Designing a minibinder against dihydrolipoyl dehydrogenase

This site on dihydrolipoyl dehydrogenase poses a problem of mixed chemistry. Its largely helical surface sets hydrophobic side chains among hydroxyls, charges and exposed backbone. A binder has to cover the greasy parts without burying polar groups that then lack a partner.

Target sequence: MADASFDVVIVGTGPGGYVAAIRASQLGLKTAVVERERLGGICLNWGCIPTKALLRVSELRHTLGRLGDFGISVGEVSVDIEKVVAYSRGVADQLSRGVAYLMKKNGVAVIQGHARLAGPGALEVTKEGGVAETVRAAHIILATGRAGAGAAGARTRR

Starting binder, 94 residues: GESPFDEDLLDRLMELAEKLLEGSDNPEEILEEILELMKKLIEQMDNPVLKEFFQEIYDGFKNAFESRHGEFDHEYVYQTVYAIVKFFYYIFNP

Backbone model:
Amino acid sequence: MADASFDVVIVGTGPGGYVAAIRASQLGLKTAVVERERLGGICLNWGCIPTKALLRVSELRHTLGRLGDFGISVGEVSVDIEKVVAYSRGVADQLSRGVAYLMKKNGVAVIQGHARLAGPGALEVTKEGGVAETVRAAHIILATGRAGAGAAGARTRR
Amino acid sequence: GESPFDEDLLDRLMELAEKLLEGSDNPEEILEEILELMKKLIEQMDNPVLKEFFQEIYDGFKNAFESRHGEFDHEYVYQTVYAIVKFFYYIFNP
Repeated sequence: MADASFDVVIVGTGPGGYVAAIRASQLGLKTAVVERERLGGICLNWGCIPTKALLRVSELRHTLGRLGDFGISVGEVSVDIEKVVAYSRGVADQLSRGVAYLMKKNGVAVIQGHARLAGPGALEVTKEGGVAETVRAAHIILATGRAGAGAAGARTRR
Repeated sequence: GESPFDEDLLDRLMELAEKLLEGSDNPEEILEEILELMKKLIEQMDNPVLKEFFQEIYDGFKNAFESRHGEFDHEYVYQTVYAIVKFFYYIFNP
């Protein structure tokens, strides 16, 4: 990895980033991703996926309270908060491991570290321990977020 | 009214998330207020496992907000707030 050169390097492995990396590799491009955190990024590990799993449990509980409207009777319902949290964390873990599998399956190199642009066609990736490496790519895609709001306000995407 | 939890806080969170999704001239201020209200909600939680879980979500938001200079995926924020609000209403006030 230290002297690797790529066609495409994608910074960030949230849903947009890892999907783009898979597609780039499937098109025959030598592809790498750079991820500072866990594969899948904030959405899969700490955001949308854990909260979507939590929401599913919440909606199931709500539905159980309304089953009488459909002629179905249930006994007393209780909620084990620790199991709810464990379910949400487990869904996130499973998906993060799935992203790792897809990177390997599609021949996408995974570079762990914090990336910053270092001039044309180059990234500086700082790894744990402070060692920096240069990664070269013909195309660098930043998939860690979107640009700020435009002059007109509202949602803006890269 | 007889509310067993801080409904005013939850309603404000939802209102801010909706404003963010619909577009605002000042999204950074809205995001900062959402973070502050999430912190207050976490401080009100008694269950330590639940508190730790939401603290991890809060820390992820805060880190993403700070590393992106206040630029953030507004749908991500909305979905997270929506899930938190529904969790409180459906689990604790079914």

All structures and binding effects here are computational predictions, with no experimental measurement behind them. The binder meets the target mainly through its third and fourth helices. Each variant is made from, and compared with, the best design so far, called the reference.

What does Y76->M + A83->N do in the binder's fourth helix?

Result: The pair is predicted to boost binding, and the variant becomes the reference. The pose shifts, and where Y76 lay against target G47 and C48, the flexible methionine reaches target I42 and C43. A83 only touched target T51, whereas N83 hydrogen bonds to it and to the backbone of C48, while also meeting K52 and L55. An amide plausibly suits this polar spot, though the two mutations share the credit.

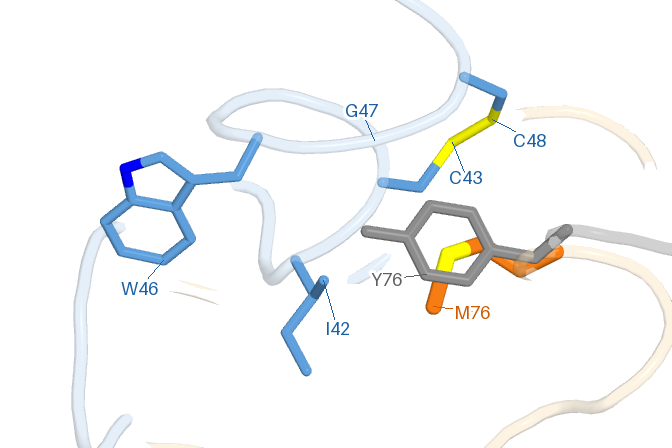
Y76->M near target I42, C43, W46, G47 and C48, with the old side chain gray, the new one orange and the target's residues blue. Throughout, dashed lines are the polar contacts of just the one model drawn; a bond that most other predictions lack is treated as absent in the text.

How does F53->H + A64->D + F72->M + I91->M fare?

Result: This variant is more likely to bind, by the model, and takes over as the reference. H53 gives up the phenylalanine's contact with target P50 but hydrogen bonds to target S88. M91 keeps the isoleucine's neighbors, target S58, R61 and V79, and adds V57, so its longer chain may fill that patch better. D64 still rests on target I42, and position 72 still only grazes target R146. No mutation's share is isolated.

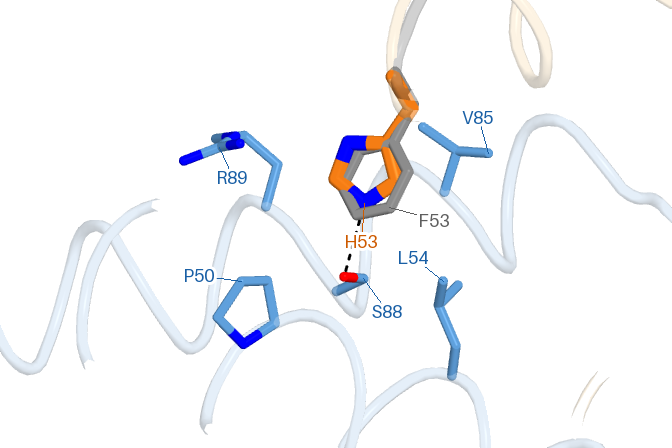
F53->H beside target P50, L54, V85, S88 and R89.

What comes of K19->E + E22->A + E36->D + Y82->H?

Result: Predicted binding is essentially unchanged, and the reference stays. Binder positions 19, 22 and 36 make no lasting contact with the target before or after. Y82 only brushes target L55 and R157, so little is lost when histidine lets go of them.

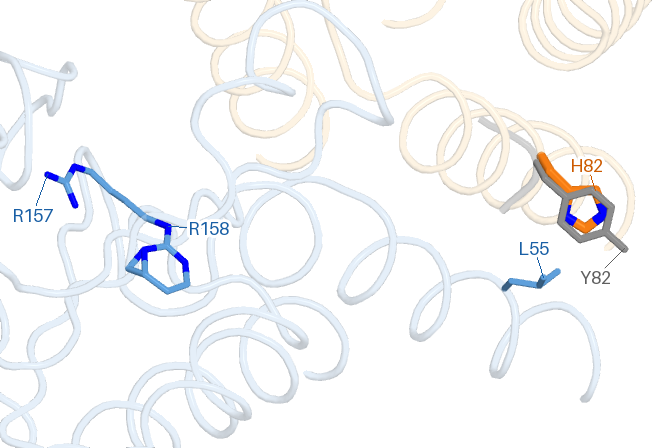
Y82->H with target L55, R157 and R158.

What happens with H53->F + I57->T + R68->N?

Result: Together they are predicted to boost binding, giving a new reference with a shifted pose. The restored F53 trades the hydrogen bond to target S88 for renewed contact with P50. T57 touches target W46 as isoleucine did, and its hydroxyl allows a hydrogen bond to that residue's backbone. N68 drops the arginine's bond to target T144. Nearby, binder D64 gains a salt bridge and a backbone hydrogen bond with target R146, and binder G70 pairs with the backbone of target G145. Since both histidine and phenylalanine at 53 arrive in improved variants, neither is shown to be superior.

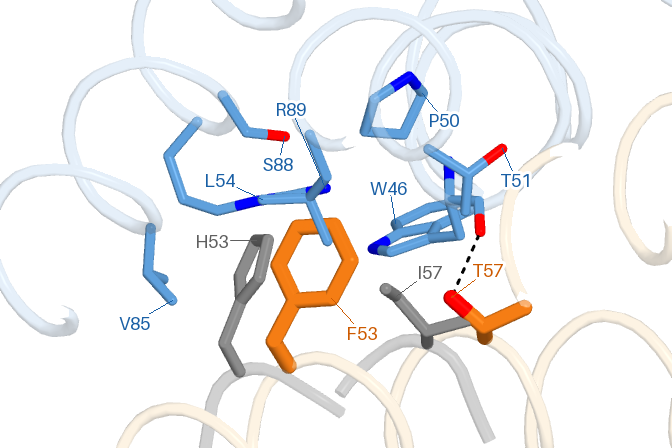
H53->F + I57->T with target W46, P50, T51, L54, V85, S88 and R89.

How does the binder's loop respond to G70->D + E71->V?

Result: The variant is less likely to bind, by the model, and is set aside. D70 loses the glycine's backbone bond to target G145, perhaps because glycine adopts shapes that aspartate resists. V71 keeps its own bond to G145 and removes a negative charge near target E35, but gives up the glutamate's contacts with target G41 and I42. Binder D64 also parts from target R146.

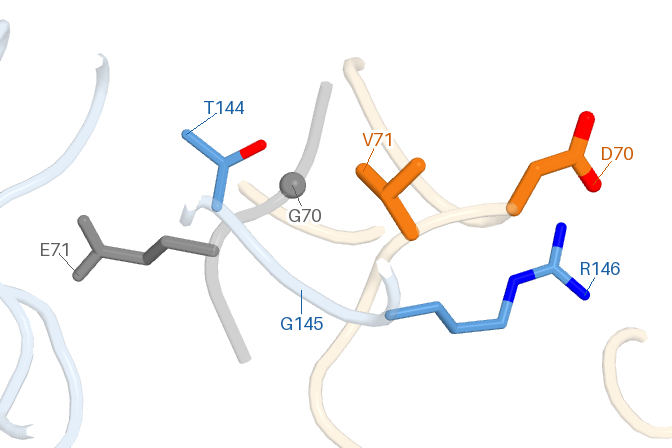
G70->D + E71->V near target T144, G145 and R146, with the old binder laid onto the new pose.

What is the effect of L50->M + G60->N + H69->Q + Y82->H?

Result: The model finds binding about as likely as before, so none is kept. M50 covers target I81 as leucine did, and N60 reaches target W46 where glycine only skimmed I42. Q69 leaves target L142, H82 loosens from target L55, and the links from binder D64 and G70 to target R146 and G145 disappear. Gains and losses may cancel.

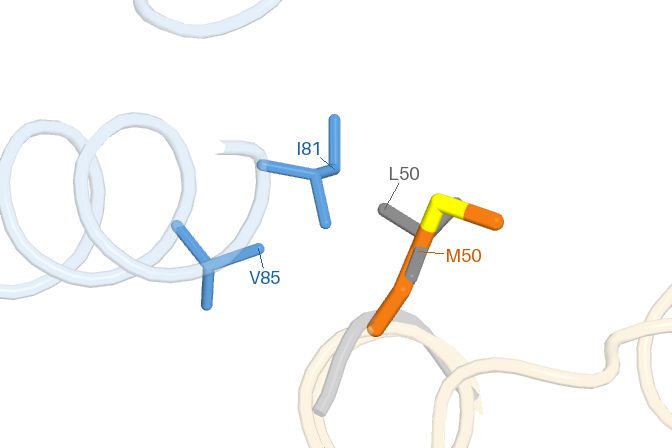
L50->M next to target I81 and V85.

Where does L50->S + D64->L lead?

Result: These mutations are predicted to diminish binding and are dropped. S50 still touches target I81 and now V85, but a small polar side chain is probably a poor cover for them. L64 loses the aspartate's hold on target I42 and R146, and binder T57 loses its backbone bond to target W46. Either mutation could be responsible.

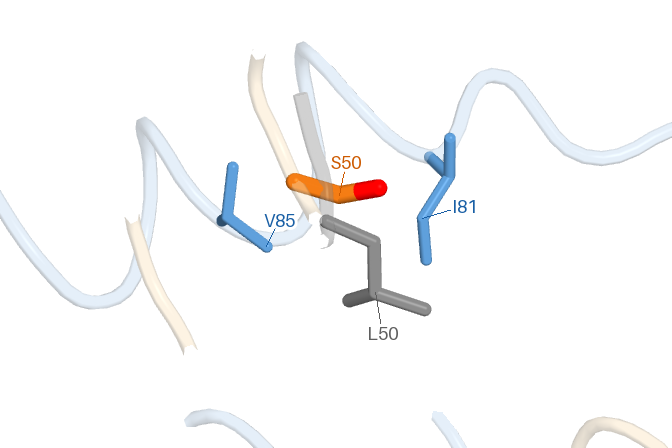
L50->S facing target I81 and V85.

What about E2->P + E43->D + T57->I + M72->L?

Result: By the model, this variant is less likely to bind, and the reference stands. Binder positions 2 and 43 stay clear of the target. I57 still touches target W46 but has no hydroxyl for its backbone, while L72 leaves the methionine's place on target I42 and just grazes A147. The result fits a useful role for threonine without proving it.

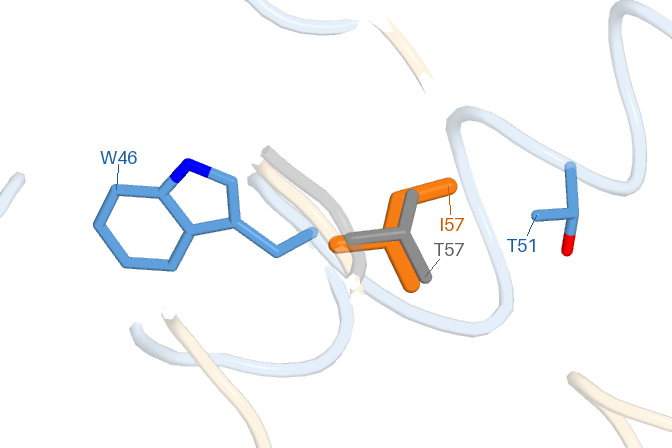
T57->I beside target W46 and T51.

What does V49->R + F54->Y do in the third helix?

Result: The pair is predicted to diminish binding sharply and is discarded. R49 touches target E82 and V85 just as valine did, but Y54 loses the phenylalanine's contact with target L54. The added hydroxyl may be hard to accommodate in this hydrophobic spot. Neighbors suffer too: binder F53 leaves target P50, E56 loses its salt bridge to target R89, and T57 loses its bond to target W46.

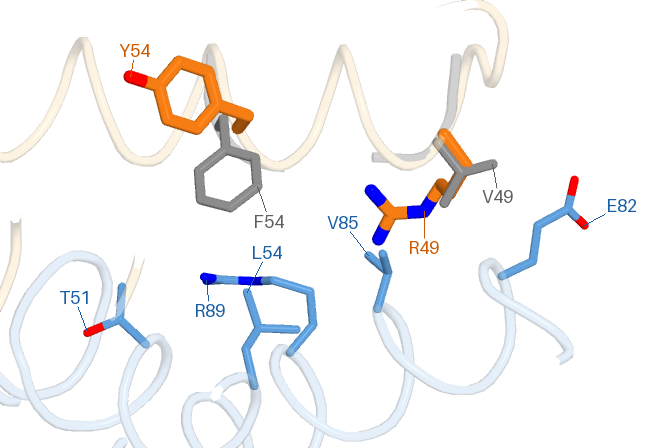
V49->R + F54->Y with target T51, L54, E82, V85 and R89.

How does F54->R + K86->A compare with the reference?

Result: It is less likely to bind, by the model, and is not kept. A86 retains the lysine's contact with target L55, but R54 only brushes target T51 and L54, where the ring sat firmly on L54. The pose shifts and binder L50 comes off target I81. A charge on this hydrophobic patch is the likelier cause.

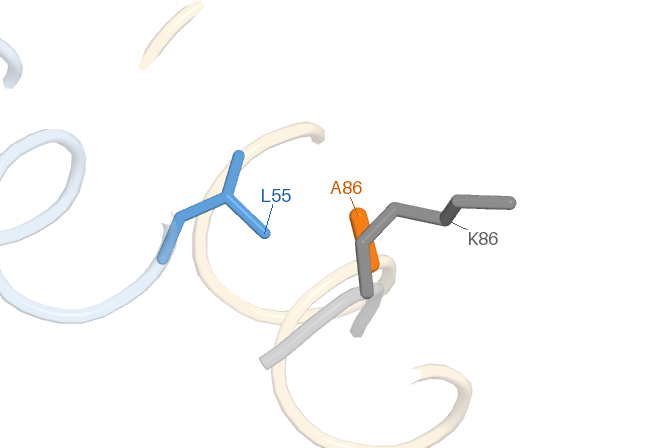
K86->A against target L55.

What follows from T57->L + F87->V?

Result: The variant is far less likely to bind, by the model, and is rejected. No reliable binding arrangement emerges, so its contacts cannot be read. In the reference, T57 bonds to the backbone of target W46 and F87 covers target L54 and S58. Leucine lacks the hydroxyl and valine lacks the ring's reach, so either or both could matter.

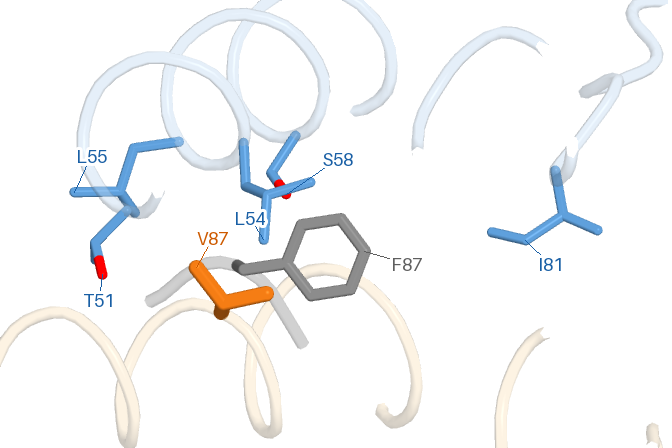
F87->V with target T51, L54, L55, S58 and I81.

What does G60->A + E71->D change?

Result: It is predicted to boost binding, and both mutations pass into a new reference. A60 rests on target W46, where glycine only skimmed I42, and alanine generally steadies a helix. The shorter D71 no longer sits close to the like charge of target E35. It leaves target G41 and I42 and moves its backbone bond from G145 to R146, while binder F61 and M76 settle on I42. Binder D64 and G70 lose their bonds to target R146 and G145, so those appear dispensable.

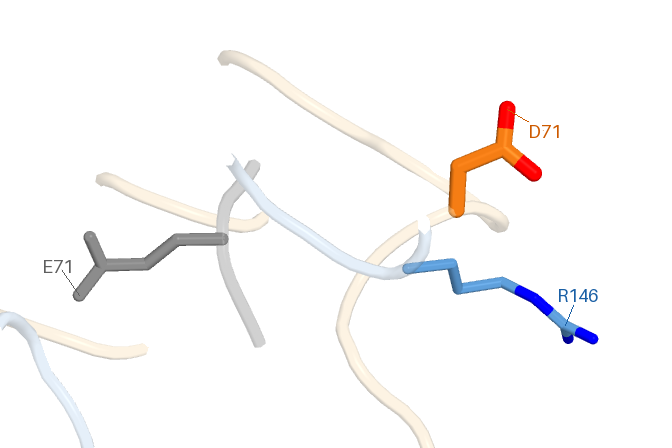
E71->D at target R146, with the old binder laid onto the new pose.

Does M14->Q + L21->R in the first helix make a difference?

Result: Predicted binding holds level, and the reference is retained. Neither position has a steady target contact before or after. Binder D71 forms a salt bridge with target R146, with no evident benefit.

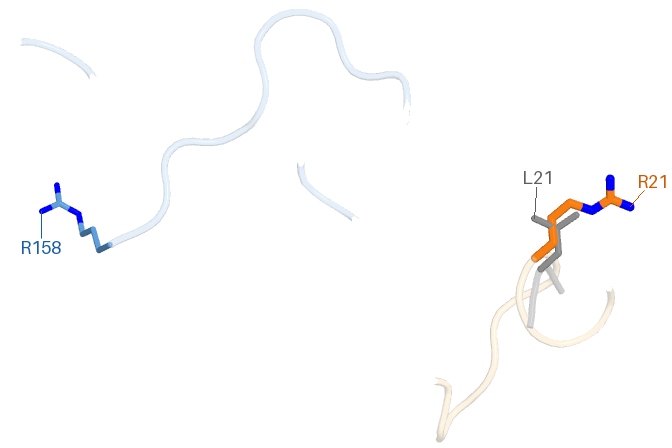
L21->R with target R158.

How does V49->Y + A60->V turn out?

Result: The variant is about equally likely to bind, by the model, and is not adopted. Y49 keeps target E82 but loses V85. V60 adds target I42 to the alanine's contact with W46, while binder T57 no longer rests against W46. The extra bulk seems tolerated but brings no net gain.

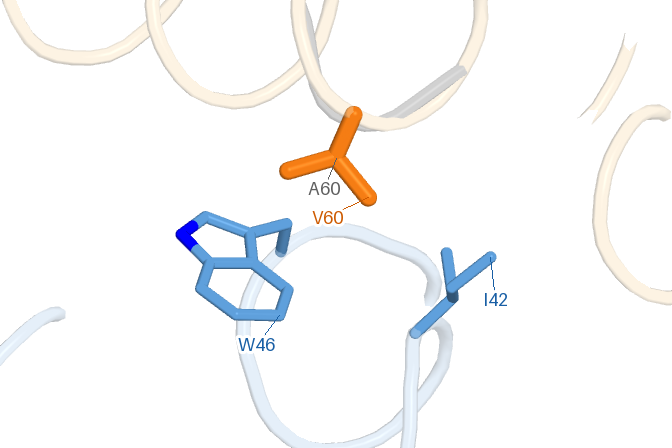
A60->V beside target I42 and W46.

What is the outcome of A60->L + M91->N?

Result: This combination is predicted to diminish binding, leaving the reference in place. L60 extends beyond target W46 to E37 and I42. N91, shorter and more polar than methionine, loses target V57 and V79 and only grazes S58 and R61. Uncovering that patch is a plausible cause, though crowding by leucine cannot be excluded.

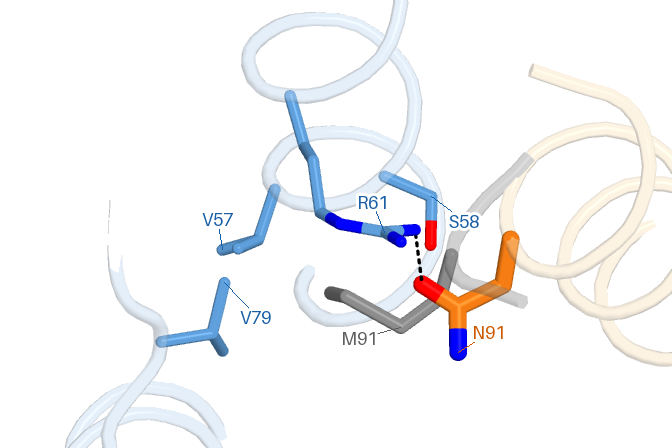
M91->N with target V57, S58, R61 and V79.

And L21->R + V49->A?

Result: No real change in binding is predicted, so the reference stays. Position 21 again makes no lasting contact. A49 keeps target E82 and loses V85, as tyrosine did, suggesting that the valine's contact with V85 matters little.

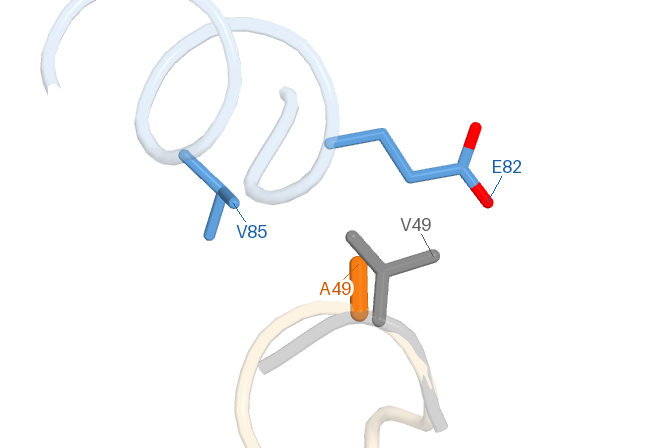
V49->A near target E82 and V85.

What does E22->R + F54->Y + D73->E + I84->L bring?

Result: The variant is less likely to bind, by the model, and is set aside. Position 22 stays away from the target, L84 touches target T51 as isoleucine did, and E73 trades the aspartate's contact with target G145 for a faint one with R146. Y54 again loses target L54, and again binder F53 leaves target P50 and the E56 salt bridge to target R89 breaks. The repetition casts suspicion on the tyrosine.

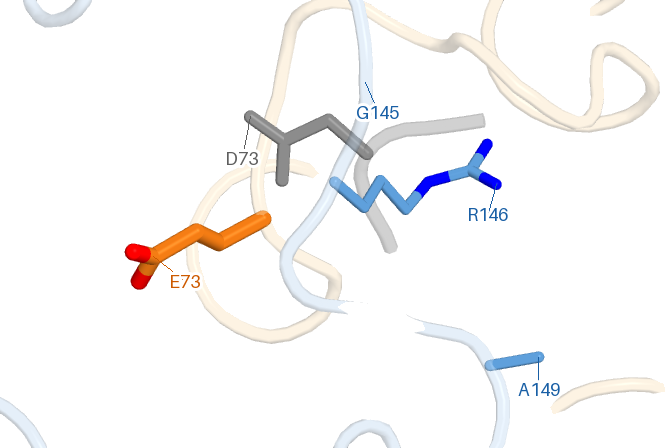
D73->E with target G145, R146 and A149.

The best design overall is the reference reached with G60->A + E71->D. It is far more likely to bind than the start, by the model, and its predicted interface is a confident one. It carries I57->T + G60->A + A64->D + R68->N + E71->D + F72->M + Y76->M + A83->N + I91->M, with F53 restored.

Final sequence: GESPFDEDLLDRLMELAEKLLEGSDNPEEILEEILELMKKLIEQMDNPVLKEFFQETYDAFKNDFESNHGDMDHEMVYQTVYNIVKFFYYMFNP

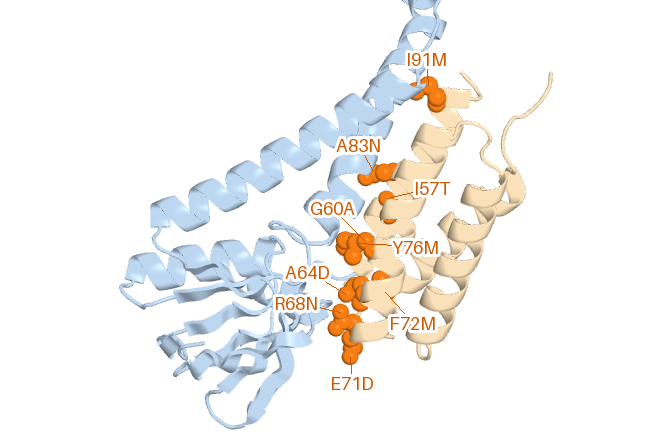
The whole final complex, with the target pale blue, the binder pale orange and the side chains that differ from the start as orange spheres.

What does this target want from a binder? The predictions favor a hydrophobic center, with binder F54 and F87 on target L54, F53 (or possibly histidine) along target V85, S88 and R89, and leucine or methionine at 50 on target I81. Flexible methionines suit the flanks, at 76 against target I42, C43 and C48 and at 91 against target V57 and V79. Among these, the predictions favor small polar side chains with partners: T57 for the backbone of target W46, and N83 for target T51 and the backbone of C48. Alanine or valine suffices at 60 beside target W46, and a short aspartate at 71 suits the edge near target R146. Binder positions 49 and 82 and the tested sites in the first helix allow some variety.

The predictions disfavor tyrosine or arginine at 54, small polar residues at 50 or 91, purely hydrophobic replacements for T57, a smaller side chain at 87, and aspartate at 70 paired with valine at 71. Every mutation was tried in company, so these preferences are inferences, best supported where a pattern recurs, as at 54 and 57.